Design review of an antibody Fv against a Bacillota HMA domain-containing protein

The target was an HMA domain-containing protein from Bacillota, possibly a single domain of it: MKKTCNIEVDCAVCAMKCEEAIKKVEGVKDCKINFIAQKMTVEADDYAAVSKNILKAAKKVEPDFEIED

The starting Fv, numbered sequentially along each chain, was: VH: EVQLVESGGGLVKPGGSLRLSCAASGYTFGNYQMHWVRQAPGKGLEWIGYIRSVRGKTHYNEKFKTRFTISVDKAKNSAYLQMNSLRAEDTAVYYCTRYEMIPSIREYWGQGTLVTVSS VL: DIQMTQSPSSLSASVGDRVTITCRASEDVYGRLAWYQQKPGKVPKLLIYDASILQTGVPSRFSGTGSGTDYTLTISSLQPEDVATYFCQQYFRKRKTFGQGTKLEIK

The predicted pose of the binder on its target:
Amino acid sequence: MKKTCNIEVDCAVCAMKCEEAIKKVEGVKDCKINFIAQKMTVEADDYAAVSKNILKAAKKVEPDFEIED
Amino acid sequence: EVQLVESGGGLVKPGGSLRLSCAASGYTFGNYQMHWVRQAPGKGLEWIGYIRSVRGKTHYNEKFKTRFTISVDKAKNSAYLQMNSLRAEDTAVYYCTRYEMIPSIREYWGQGTLVTVSS
Amino acid sequence: DIQMTQSPSSLSASVGDRVTITCRASEDVYGRLAWYQQKPGKVPKLLIYDASILQTGVPSRFSGTGSGTDYTLTISSLQPEDVATYFCQQYFRKRKTFGQGTKLEIK
Repeated sequence: MKKTCNIEVDCAVCAMKCEEAIKKVEGVKDCKINFIAQKMTVEADDYAAVSKNILKAAKKVEPDFEIED
Repeated sequence: EVQLVESGGGLVKPGGSLRLSCAASGYTFGNYQMHWVRQAPGKGLEWIGYIRSVRGKTHYNEKFKTRFTISVDKAKNSAYLQMNSLRAEDTAVYYCTRYEMIPSIREYWGQGTLVTVSS
Repeated sequence: DIQMTQSPSSLSASVGDRVTITCRASEDVYGRLAWYQQKPGKVPKLLIYDASILQTGVPSRFSGTGSGTDYTLTISSLQPEDVATYFCQQYFRKRKTFGQGTKLEIK
């Protein structure tokens, strides 16, 4: 199951670091961040179960990372 | 290179409103931020807020959030600062700045437009 | 919002001197700190971002250090063209705050 979110991230290198950190979250199969569009696509069986850990992992490498509602 | 030109400054009475414009030229579409910063005569810099080019999301200094609104018109390649309920302490040079998010930071400043709030 | 306090408010130094300016945040800004130079009658110019990264075209005599709440701008050998007001700015949490500025003059 793929879920696409709107995000805010301020640099391309920061976006790449967030992408790699999110891929390591338990329950996440893949993560792709489109920096120009400010969108993140996550592949996971249960996105709701992992969504808080996704944000936590991203903020650990980039404290300004945000997921828009 | 990108150039920014502010306009719309002038004399306004307390309680009045004013809309500043920031026209950008020499630029392509992308992921950027347009900021407004002001400087009272002889004083320091004060950040007002910004709007992201992507989806138009805004972030404000809490001091200004209720009176000032930032917007963009992508078709005109322009950003705006709507200022309401102006006070004497709002007298300043108002700058727009553009922040581009590429491997190295590129930051562009306009030359500013003077706003004077006086009876 | 995060408050930024600069020290000193002004200073006077001789050409060739080592100059330091400090900036203290009211809370941790996680290295999201920039230094700006504003020469008389000019618009501000970015010198340093992310606490220590020198912007392209900025002379190597400028350097930045710091972490947490405490940050320092250093000019290793002051030059006449460095007469300016210097501002720190934090940009943590999408909201920015400038310090009050430090006016640097040559003796």

All structures here, and all gains, losses and ties in binding, were computed rather than measured.

Light-chain K96->R was predicted to improve binding over the starting design. Neither lysine nor arginine held a steady target contact at this CDR-L3 position, so the local contacts did not explain the gain. Elsewhere, heavy-chain R55 picked up a hydrogen bond to target N6. This design became the parent for further mutations.

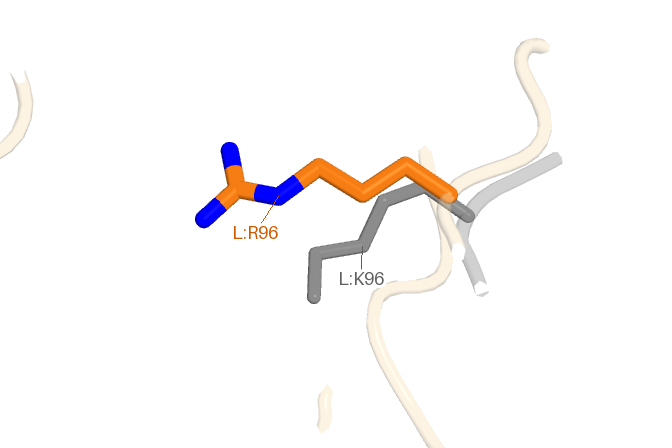
Light-chain K96->R, with the old side chain gray and the new one orange; target residues are blue in close-ups, but none is near enough to appear here. These views use one predicted model apiece and draw its polar contacts as dashes; the text goes by what most predictions agree on, which may be fewer bonds.

The predicted binding outcome for heavy-chain M101->N, compared with the parent, was a wash. In CDR-H3, methionine had rested against target D10 and F35. Asparagine instead touched target C11 and made a backbone-to-backbone hydrogen bond with A12, while heavy-chain N31 and I102 took up contact with F35. The exchange apparently balanced out, and the parent stayed.

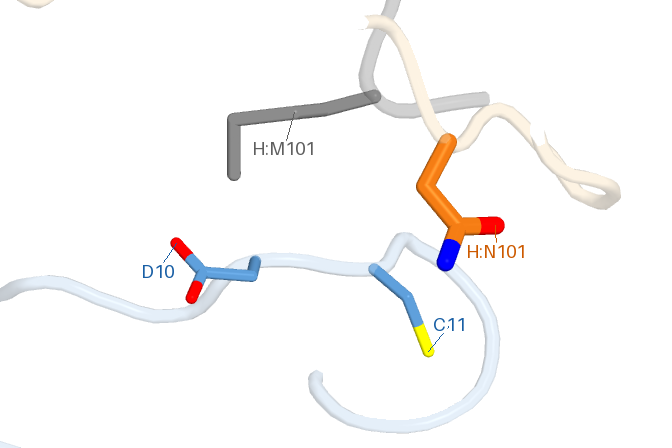
Heavy-chain M101->N near target D10 and C11, with the old binder laid onto the new pose.

The modeled complex suggested that heavy-chain M101->N with light-chain F92->L loosened binding. Asparagine again met target C11 and A12. In CDR-L3, phenylalanine had lain against target P63 and D64, which leucine only grazed. Since the asparagine had been neutral alone, the missing ring was the likelier cause.

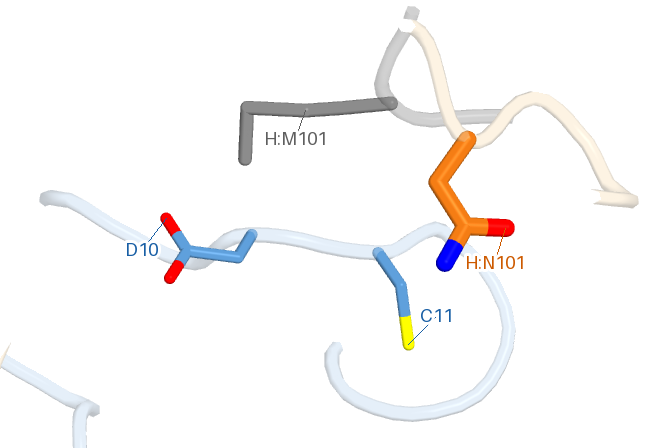
Heavy-chain M101->N from the double mutant, beside target D10 and C11, with the old binder superposed on the new pose.

Next came heavy-chain K57->V and M101->N with light-chain Y30->R. Predicted affinity for the target worsened. Valine gave up the salt bridge from CDR-H2 to target E8, and arginine in CDR-L1 scarcely reached target P63, where tyrosine had packed. Asparagine behaved as before. Either of the other mutations could have been responsible.

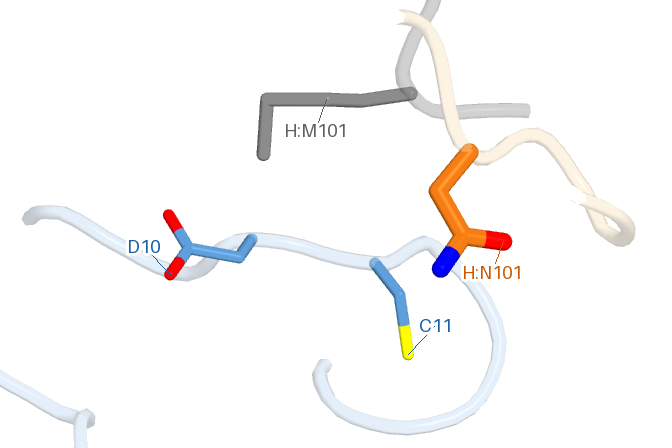
Heavy-chain M101->N from the triple mutant, beside target D10 and C11, with the old binder superposed on the new pose.

Adding heavy-chain K57->V alone to the parent was expected to make binding weaker. Lysine had lain along target E8 and E68 and paired its charge with E8. Short, neutral valine hardly met either glutamate, suggesting that reach and positive charge were useful beside this acidic patch.

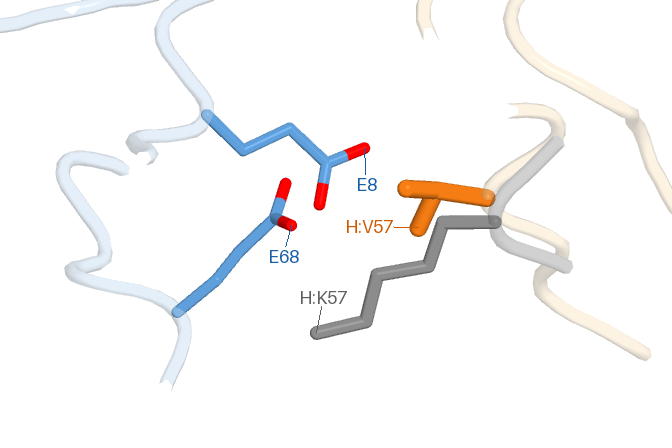
Heavy-chain K57->V with target E8 and E68.

Relative to the parent, light-chain F92->L on its own was predicted to bind worse. Packing against target P63 and D64 dwindled to a faint touch on D64, and light-chain Y30 also lost P63. Aromatic rings stack well against proline, and leucine's hydrophobicity seemed a poor substitute for that flat face.

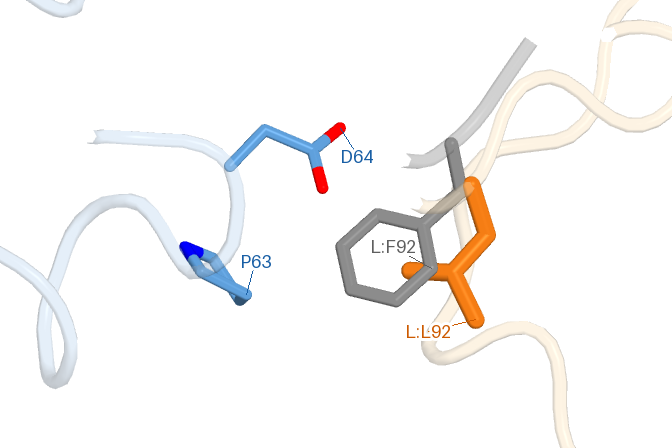
Light-chain F92->L with target P63 and D64.

Heavy-chain V54->Y with M101->R was predicted to impair binding severely. Valine in CDR-H2 had sat against target Q38, and methionine against D10 and F35. The mutant could not be placed on the target with confidence, so there were no new contacts to interpret. Added bulk might have crowded either site, but the pair did not show which.

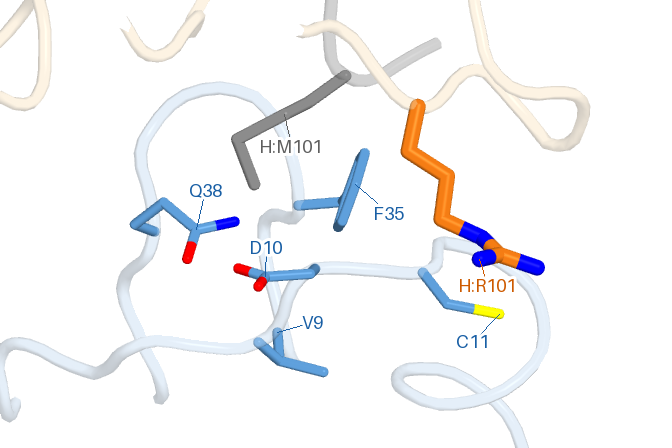
Heavy-chain M101->R laid onto the parent's pose, with target V9, D10, C11, F35 and Q38.

For light-chain K94->L, the computed outcome against the parent was a large loss. This CDR-L3 lysine had formed a salt bridge with target D10, hydrogen-bonded to the backbones of E8 and D64, and packed against E8, D64 and E66. With leucine, no reliable complex emerged. A hydrocarbon side chain presumably left that cluster of oxygens without a partner.

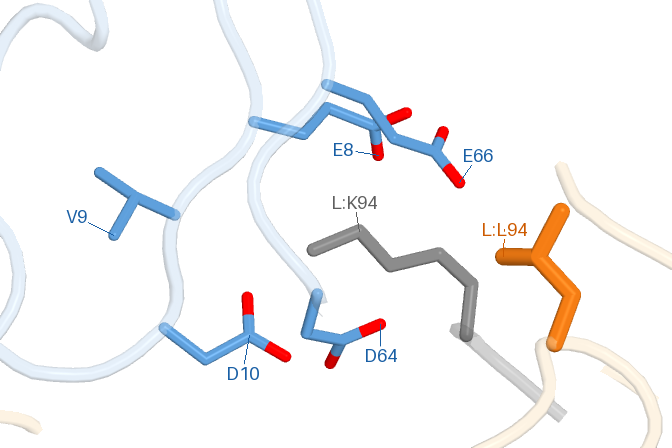
Light-chain K94->L laid onto the parent's pose, with target E8, V9, D10, D64 and E66.

Modeling suggested that heavy-chain Y99->F with light-chain F92->L weakened the parent's hold on the target. The CDR-H3 tyrosine had only brushed target D10, and phenylalanine made no steady contact. Leucine once more fell away from target P63 and D64. Because it had been unfavorable alone, the cost of removing the tyrosine hydroxyl remained unclear.

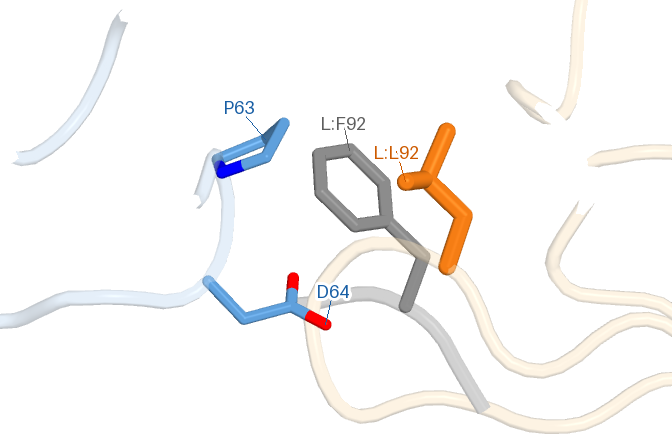
Light-chain F92->L from the double mutant, with target P63 and D64.

Light-chain Y30->R was then tried singly, and predicted affinity fell. Arginine made only glancing contact with target P63, and light-chain F92 lost its packing on D64. Although target E62 and D64 flank the proline, the added positive charge found no salt bridge. Staying close to P63 appeared to matter more.

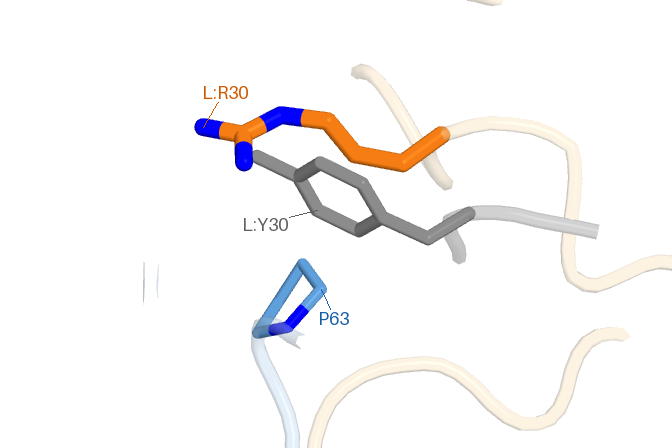
Light-chain Y30->R with target P63.

Putting light-chain R32->Y into the parent was expected to make binding much weaker. The CDR-L1 arginine had formed a salt bridge with target E62, and the tyrosine mutant had no dependable pose. Losing the charge pair was a plausible cause, though a poor fit for the ring could have contributed.

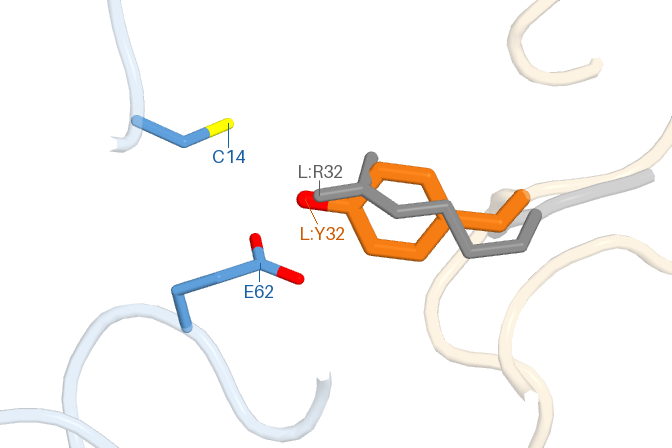
Light-chain R32->Y laid onto the parent's pose, with target C14 and E62.

Compared with the parent, heavy-chain Q33->G with light-chain R93->L was computed to bind far worse. The CDR-H1 glutamine had lightly touched target D10, and the CDR-L3 arginine had hydrogen-bonded to D64 through its own backbone, which leucine could in principle also do. The mutant's placement was too uncertain to read, and the old contacts did not explain so large a drop.

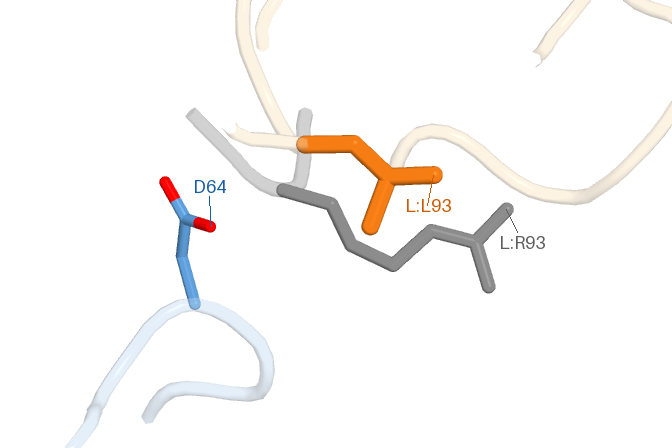
Light-chain R93->L laid onto the parent's pose, with target D64.

Heavy-chain M101->R with light-chain Y30->D and R32->K was predicted to improve binding. Arginine traded methionine's contacts with target D10 and F35 for packing on C11. Lysine preserved the salt bridge to target E62 and added contact with D64. Aspartate stayed against target P63, showing that this contact needed no ring, though it put a negative charge near E62.

No single mutation could be credited, but arginine was evidently tolerated here, which cast suspicion on heavy-chain V54->Y in the earlier pair. This design became the parent.

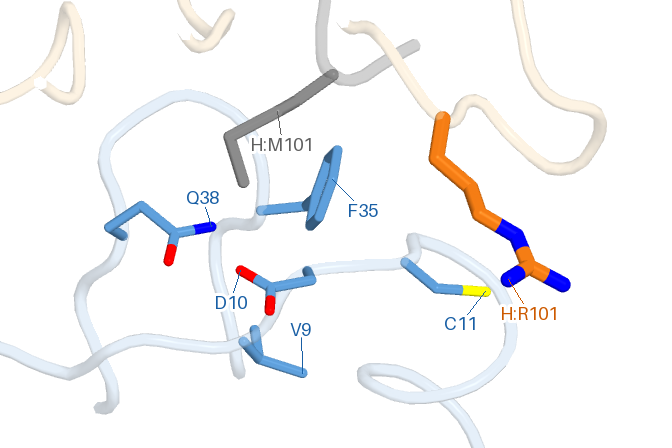
Heavy-chain M101->R with target V9, D10, C11, F35 and Q38.

The predicted result of heavy-chain R55->D, against the new parent, was a large loss. The CDR-H2 arginine had hydrogen-bonded to the backbones of target I7, A37 and Q38, packed on N6 and Q38, and formed a salt bridge with E68. Aspartate barely reached Q38. The pose shifted, and heavy-chain N31 lost its hold on target F35 and I36. Despite lying near the like charge of target K39, arginine seemed to be an anchor, donating hydrogen bonds that a short carboxylate could not.

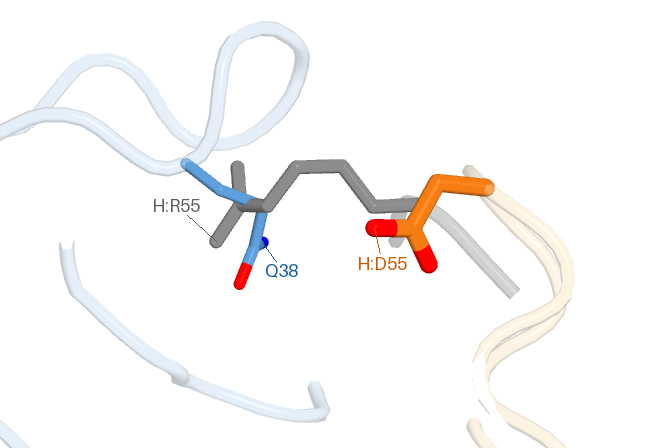
Heavy-chain R55->D near target Q38, with the old binder laid onto the new pose.

The model indicated that heavy-chain R101->K with light-chain Y91->Q and K94->R loosened binding. Lysine kept the packing on target C11, while glutamine lost tyrosine's slight touch on D64. Arginine retained the salt bridge to target D10 and added another to E8, but heavy-chain K57 lost its own bridge to E8, and heavy-chain Q33 its hydrogen bond to D10. The arginine may have competed for partners already in use, though its effect was not isolated.

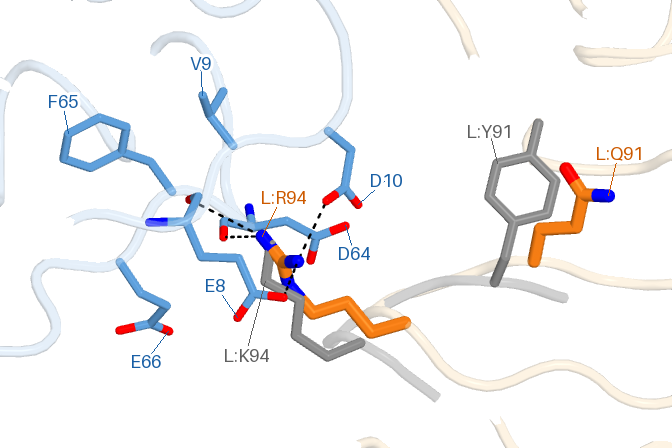
Light-chain K94->R and Y91->Q with target E8, V9, D10, D64, F65 and E66.

Heavy-chain P103->S and light-chain D30->S went in together, and predicted affinity rose. The CDR-H3 serine touched target V13 as proline had. The light-chain serine stayed on target P63 while removing the negative charge beside E62. Heavy-chain F29 also gained packing on target F35 and I36, and heavy-chain N31 on F35. Relief of repulsion or a freer CDR-H3 could have explained the gain. Both mutations were carried into the new parent.

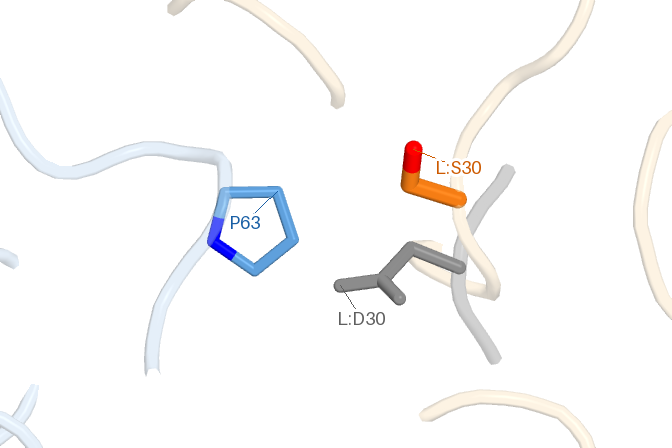
Light-chain D30->S with target P63.

Adding heavy-chain V54->H was expected to weaken binding. Valine had fitted against target A37 and Q38. Histidine packed on I36 and A37 and hydrogen-bonded to the I36 backbone, but left Q38, as did heavy-chain R52. Together with the earlier tyrosine result, this suggested that a compact side chain suited the spot better than a ring.

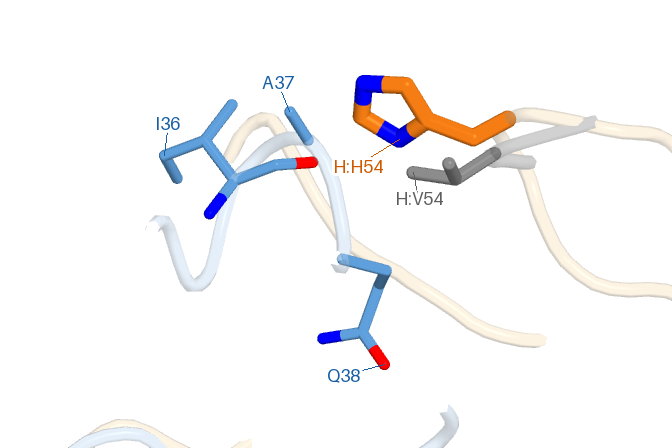
Heavy-chain V54->H with target I36, A37 and Q38.

Relative to the parent, light-chain Y91->N with K94->Y was predicted to bind much worse. Asparagine swapped a marginal contact with target D64 for an equally faint one with P63. The new tyrosine packed on target D64 and E66 and hydrogen-bonded to the F65 backbone, but lysine's salt bridge to D10 was gone. That echoed the leucine result at light-chain position 94, although the asparagine may have shared the blame.

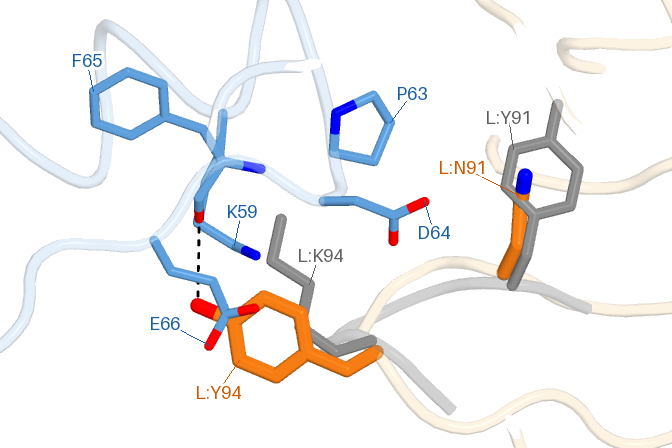
Light-chain K94->Y and Y91->N with target K59, P63, D64, F65 and E66, the old binder laid onto the new pose.

The best design carried heavy-chain M101->R and P103->S with light-chain Y30->S, R32->K and K96->R. It was predicted to bind far better than the starting Fv, with a confidently modeled interface.

Its sequence was: VH: EVQLVESGGGLVKPGGSLRLSCAASGYTFGNYQMHWVRQAPGKGLEWIGYIRSVRGKTHYNEKFKTRFTISVDKAKNSAYLQMNSLRAEDTAVYYCTRYERISSIREYWGQGTLVTVSS VL: DIQMTQSPSSLSASVGDRVTITCRASEDVSGKLAWYQQKPGKVPKLLIYDASILQTGVPSRFSGTGSGTDYTLTISSLQPEDVATYFCQQYFRKRRTFGQGTKLEIK

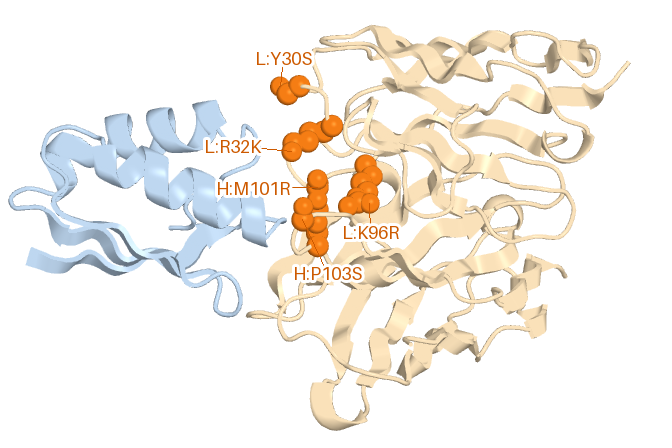
The final complex, with the target pale blue, the binder pale orange and side chains that differ from the start as orange spheres.

Overall, the predictions favored well-placed positive charges facing the target's acidic residues. The clearest anchors were heavy-chain R55, at target E68 and the I7, A37 and Q38 backbones, light-chain K94 at target D10, and a basic residue at light-chain position 32 opposite target E62. Heavy-chain R52 paired with target E8 and D10 but was never varied. Lysine also beat valine at heavy-chain position 57, although it was not among the final design's contacts, and arginine was preferred at light-chain position 96 for no visible reason.

Around those charges, the models favored an aromatic ring at light-chain position 92 against target P63 and D64, a small neutral residue at light-chain position 30 beside P63, and compact valine at heavy-chain position 54 against target A37 and Q38. Heavy-chain F29 and N31 covered target F35 and I36. Heavy-chain positions 101 to 103 met target C11 through V13, partly by backbone hydrogen bonds, and tolerated more side-chain variety. The changes to avoid, by these predictions, were neutralizing or reversing the anchor charges, removing the ring at light-chain position 92, and putting arginine at light-chain position 30 or a ring at heavy-chain position 54.